# Minibinder design against an SRPBCC domain-containing protein

Target, a bacterial SRPBCC domain-containing protein: MEFFQTAQVKSSEEELQKKLTVANLDKWCATIEEVYEVHDDNSGRAYTIWGDFLIKRQLIVGGVRFSLPECPNMMAWTLTTGYDPAPEDIVVHCTIARKDQDEDFVESLYDFVDDWKAGLEKDF

Starting binder: HREEEEEEEKRRLIAVIAKLIRQLFALMAEILEEEEGPSRLSPRFKRYAEELEEILEVLEELSPEDLAEVLEALHRFYRALRRYRRRRR

All structures and binding outcomes here were predicted by computation, not measured in an assay.

## 1. R12M

R12, in the binder's first helix, lay against target Y36 and Y47. Replacing it with methionine made for a worse predicted binder than the starting design. The mutant could not be placed reliably on the target, so no contacts explained the loss.

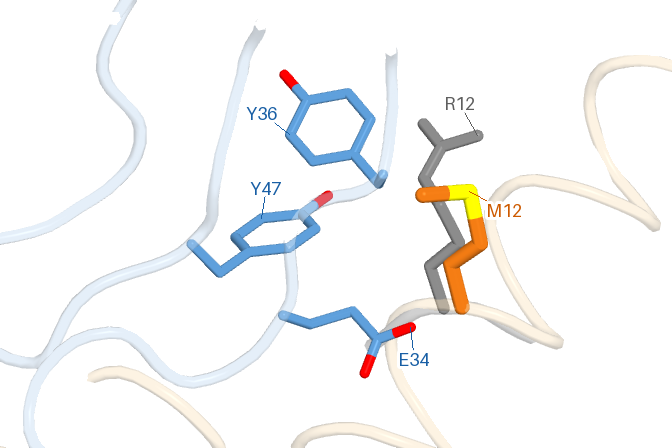
R12M near target E34, Y36 and Y47, with the old side chain gray, the new one orange and target residues blue. Here and below, any dashes link polar atoms that lie close in one sampled model; a bond that most other predictions lack is treated as absent in the text.

## 2. R82H

Binder R82, in helix 3, formed salt bridges with target D111 and D115. With R82H, the binder likely ranked far below the current lead, still the starting design. No dependable binding mode emerged. Histidine, shorter and mostly neutral, probably could not bridge those aspartates.

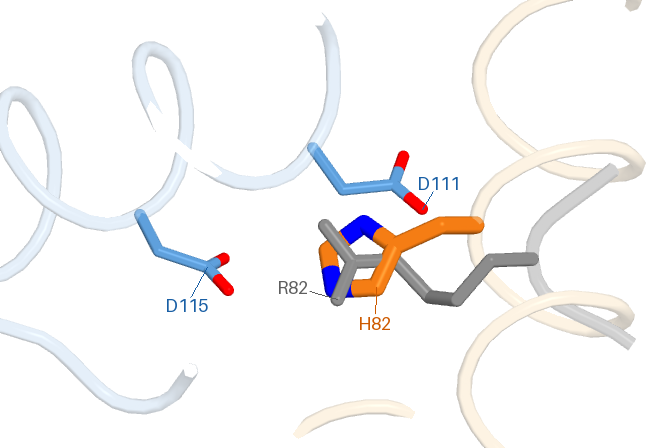
R82H beside target D111 and D115.

## 3. R86N

One turn further along, binder R86 touched target Y110 and paired with D111 and D114. Binding was modelled for R86N, which hurt it badly. The complex was left uncertain, but asparagine presumably lacked the reach and charge for this acidic patch.

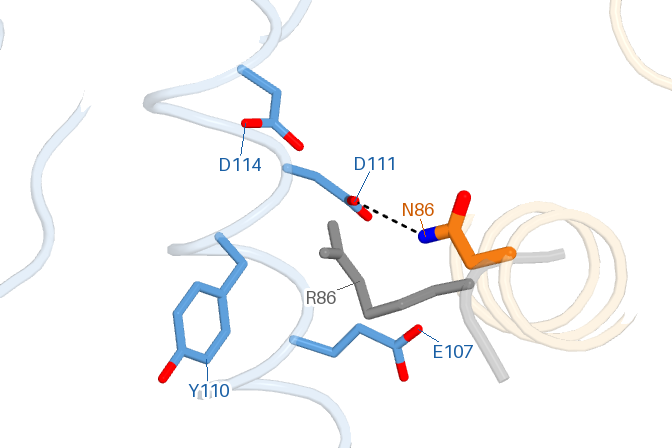
R86N with target E107, Y110, D111 and D114.

## 4. A15R

Binder A15, in helix 1, only grazed target E34. Once A15R was made, the predicted interaction was strengthened, and this mutant became the current lead. R15 formed a salt bridge with E34, the likely source of the gain, and binder H75 added a hydrogen bond to the target's T48 backbone.

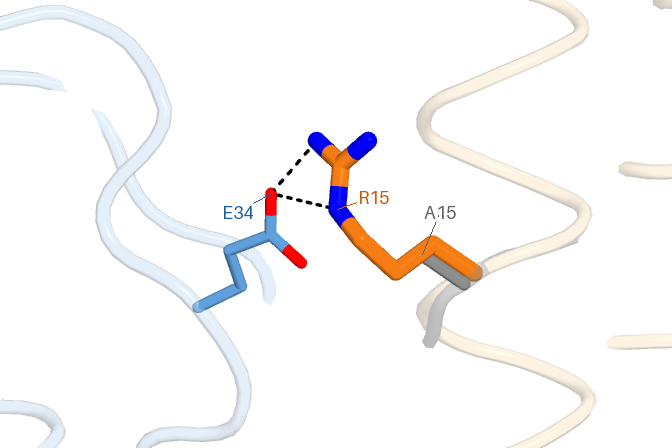
A15R beside target E34.

## 5. Y78F

Binder Y78, in helix 3, rested on target I49. The computed verdict on Y78F was detrimental. F78 kept no consistent target contact, and binder H75 lost its bond to the target's T48 backbone. The tyrosine hydroxyl may have helped seat this part of the helix.

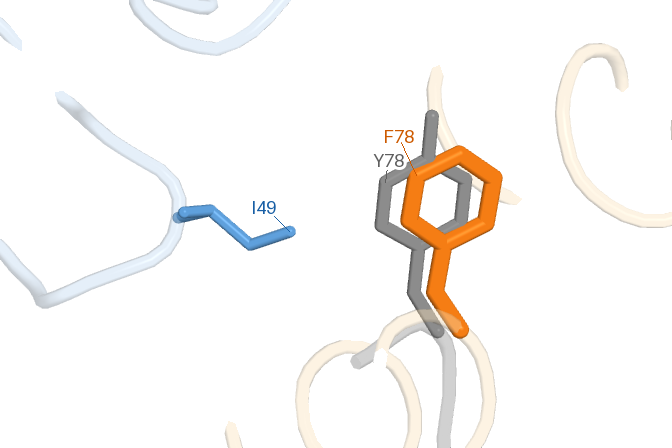
Y78F beside target I49.

## 6. R12V, H75N and R79I

In the current lead, binder R12 touched target Y36, and binder H75 contacted target E33, T48 and I49. Binder R79 bonded to the target's I49 backbone and paired with D104. The complex carrying R12V, H75N and R79I was predicted to bind more tightly, and all three replacements were kept.

V12 met target Y36 and Y47, N75 and I79 lay against target I49, and binder L71 reached target Y47. Better hydrophobic packing may have outweighed the lost polar bonds and binder R86's lost contact with target Y110, though no single replacement could be credited.

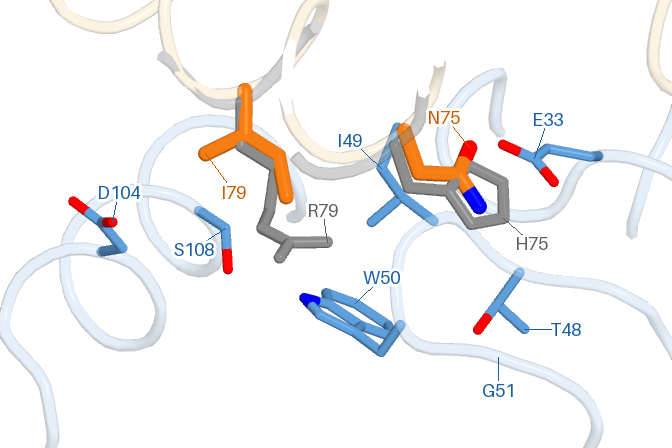
H75N and R79I among target residues including E33, T48, I49 and D104.

## 7. N75H, R86F and R87Y

Binder N75 touched target I49, while binder R86 and R87 formed salt bridges with target D111 and E107, respectively. Together, N75H, R86F and R87Y made for a far worse predicted binder. No trustworthy placement was found. Trading positive charges for aromatic rings beside an acidic surface was a plausible cause.

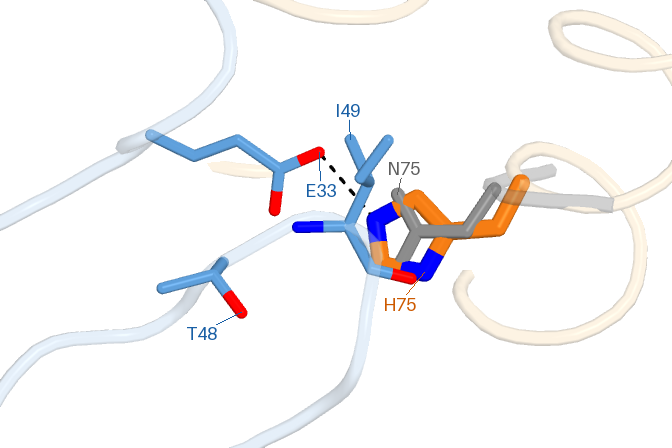
N75H near target E33, T48 and I49.

## 8. R86T

Binder R86 paired with target D111 and hydrogen-bonded to the target's E107 backbone. With R86T, the binder likely ranked below the current lead. T86 had no lasting contact with the target, again suggesting that this position needed a long, positive side chain.

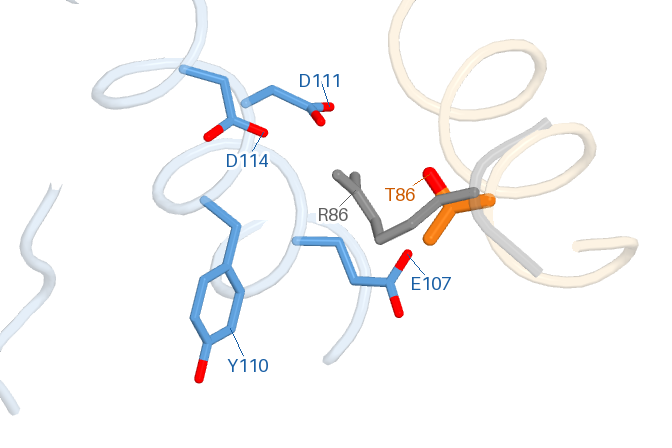
R86T with target E107, Y110, D111 and D114.

## 9. Q23W, N75T and R86N

Binder Q23, in helix 1, brushed target A30, while binder N75 and R86 engaged target I49 and the E107/D111 patch. In the prediction, combining Q23W, N75T and R86N hurt binding severely. The binding mode was unresolved. R86N had been damaging alone and might have sufficed here, leaving the other effects unknown.

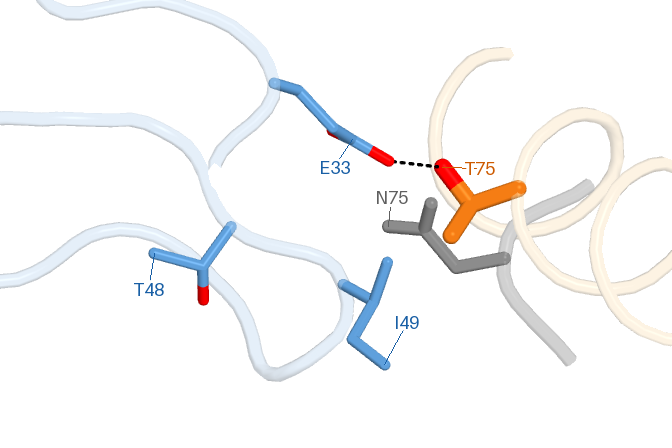
N75T near target E33, T48 and I49.

## 10. R83A

Binder R83, in helix 3, formed a salt bridge with target D104 and leaned on E107. Once R83A was made, the modelled interaction grew stronger, and the replacement was carried forward.

A83 touched both acidic residues. Binder N75 gained a hydrogen bond to the target's T48 backbone, and binder I79 and R86 reached target D104 and Y110, respectively. Target E107 lost its backbone bond to binder R86 and its salt bridge with binder R87. The smaller side chain may have let the helix settle more snugly.

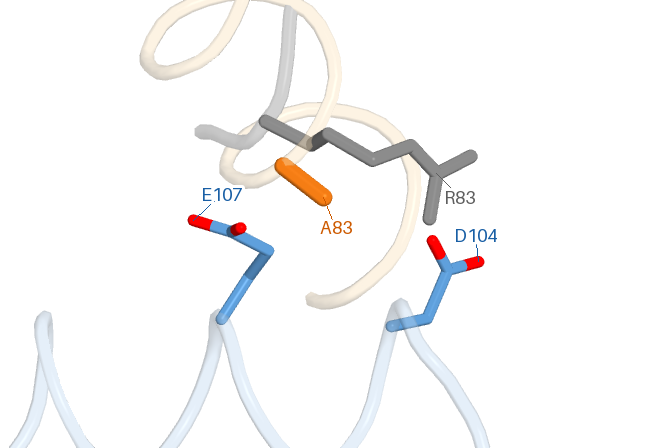
R83A beside target D104 and E107.

## 11. A80S

Binder A80, in helix 3, made only glancing contact with target D104. The computed verdict on A80S was beneficial, making this mutant the current lead. S80 touched D104 just as lightly, so the contacts did not explain the gain.

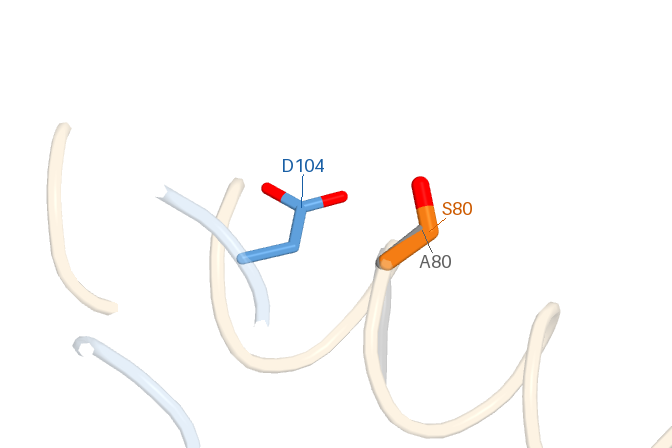
A80S beside target D104.

## 12. L59M

Binder L59, in helix 2, had no regular contact with the target. The L59M mutant was predicted to bind about as tightly as the current lead and was not kept. Methionine likewise stayed out of the interface.

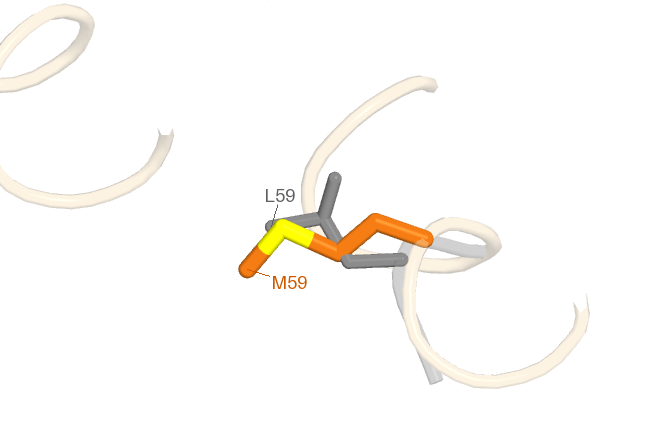
L59M, with no target residue close enough to show.

## 13. A18R, M28Q and G37P

Binder A18 and M28, in helix 1, and G37, in a loop, made no consistent target contacts. A18R, M28Q and G37P made for an essentially unchanged predicted binder and were dropped. The new residues did not engage the target either, which probably explained the result.

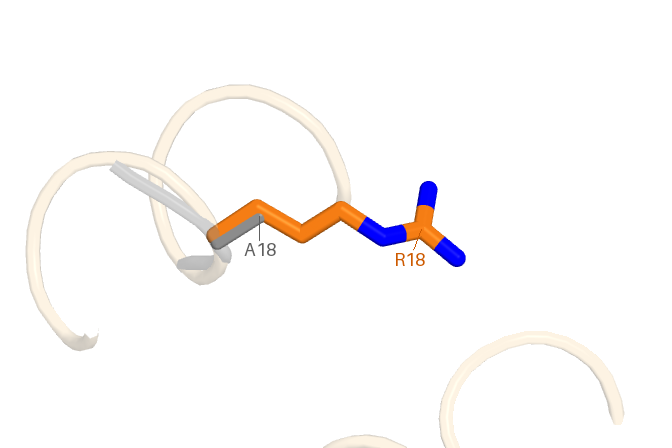
A18R, with no target residue near enough to draw.

## 14. Q23G, R82N and A83Y

Binder Q23 skimmed target A30, binder R82 bridged target D111 and D115, and binder A83 sat against target D104 and E107. With Q23G, R82N and A83Y, the binder likely ranked far below the current lead. No reliable complex emerged. Lost charge at 82, crowding at 83 or a helix loosened by glycine could each have contributed.

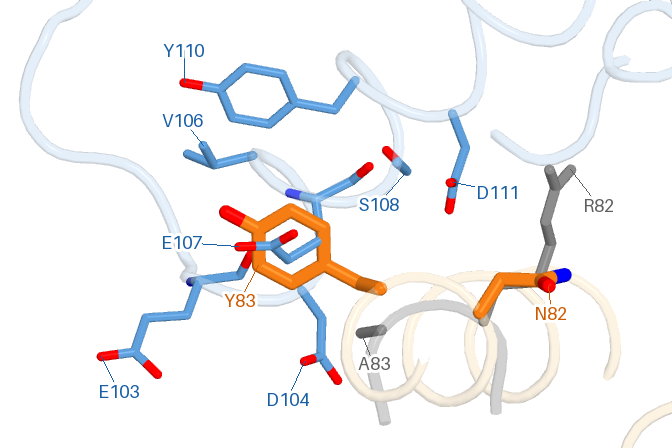
R82N and A83Y laid onto the earlier design's pose, near target residues including D104, E107 and D111.

## 15. P64A

Binder P64, in helix 3, had no stable target partner. P64A neither helped nor hurt computed binding appreciably, and proline was retained. Alanine found no partner either.

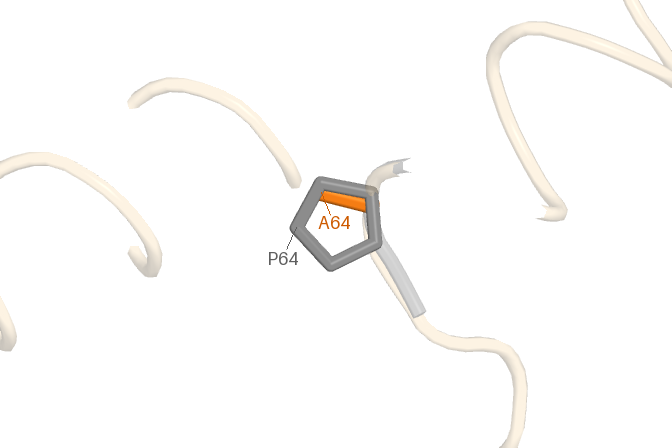
P64A, with no target residue in drawing range.

## 16. Y48E

Binder Y48, in helix 2, lay outside the interface. After Y48E, the predicted interaction remained much as in the current lead, which stayed in place. The glutamate also made no persistent contact, so its charge probably mattered little to the target.

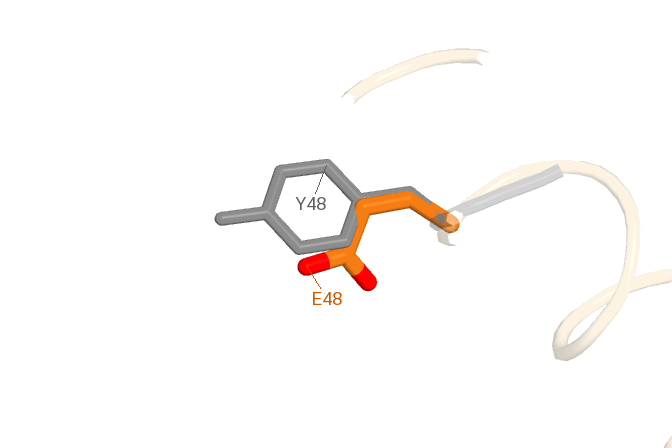
Y48E, with no target residue close enough to appear.

## 17. V12W

Binder V12 nestled against target Y36 and Y47. The computed verdict on V12W was strongly detrimental. W12 touched target E34 and Y36 but no longer Y47, suggesting that the bulky ring could not fit where valine had.

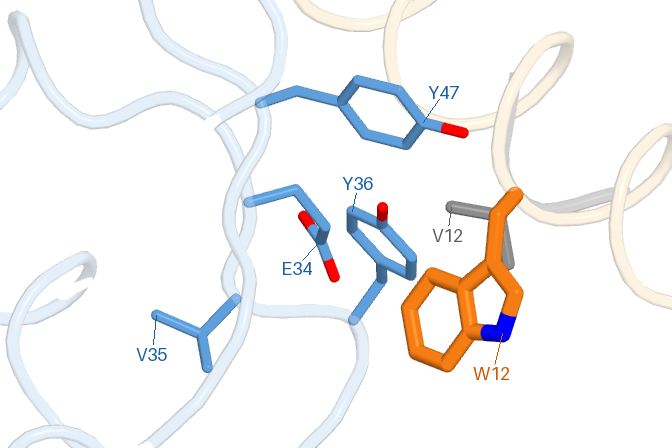
V12W with target E34, V35, Y36 and Y47.

## 18. E9A, L59M and E72D

Binder E9, L59 and E72, in helices 1, 2 and 3, had no sustained target contacts. The mutant carrying E9A, L59M and E72D was expected to bind about as tightly as the current lead and was not adopted. None of the replacements established a contact, consistent with that outcome.

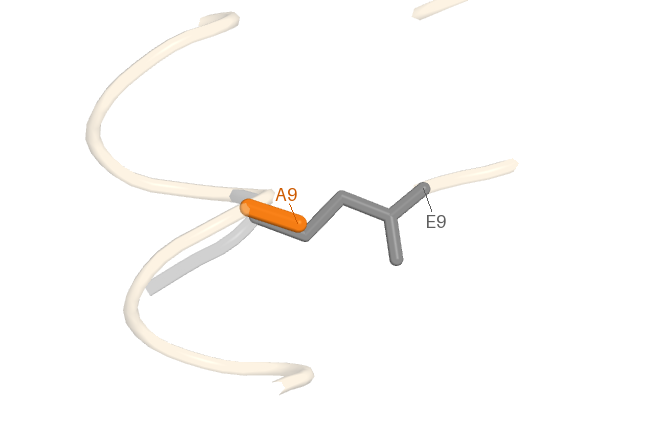
E9A, with no target residue near enough to show.

## The best design and what the predictions favored

The best design carried R12V, A15R, H75N, R79I, A80S and R83A. It was predicted to bind far better than the start, with a confidently modelled interface.

Final binder: HREEEEEEEKRVLIRVIAKLIRQLFALMAEILEEEEGPSRLSPRFKRYAEELEEILEVLEELSPEDLAEVLEALNRFYISLRAYRRRRR

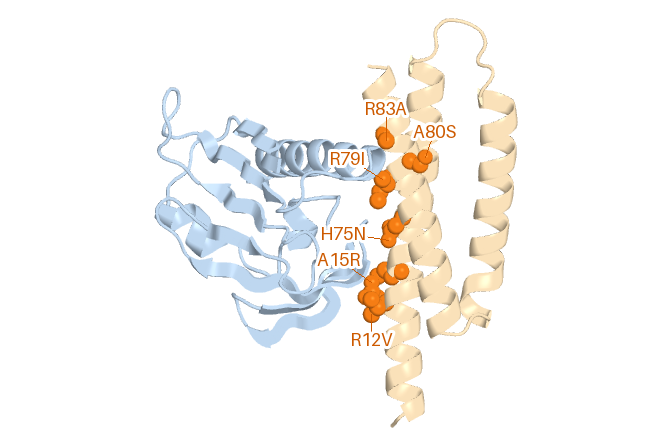
The final complex, with the target pale blue, the binder pale orange and side chains that differ from the start as orange spheres.

The predictions favored a closely packed center flanked by positive charge. Binder V12, L13, V16 and L71 supplied aliphatic side chains around target Y47. Binder N75, Y78 and I79 covered target I49, with polar N75 also bonding to the target's T48 backbone. Small residues suited binder positions 80 and 83 beside target D104, with serine preferred to alanine at 80.

On the flanks, long basic side chains were favored: binder R15 and K19 met target E34, while binder R82, R86 and R87 met the target's acidic residues from E103 to D115. The predictions argued against tryptophan or methionine at binder position 12, against removing the Y78 hydroxyl, and especially against shorter, neutral replacements for R82 or R86.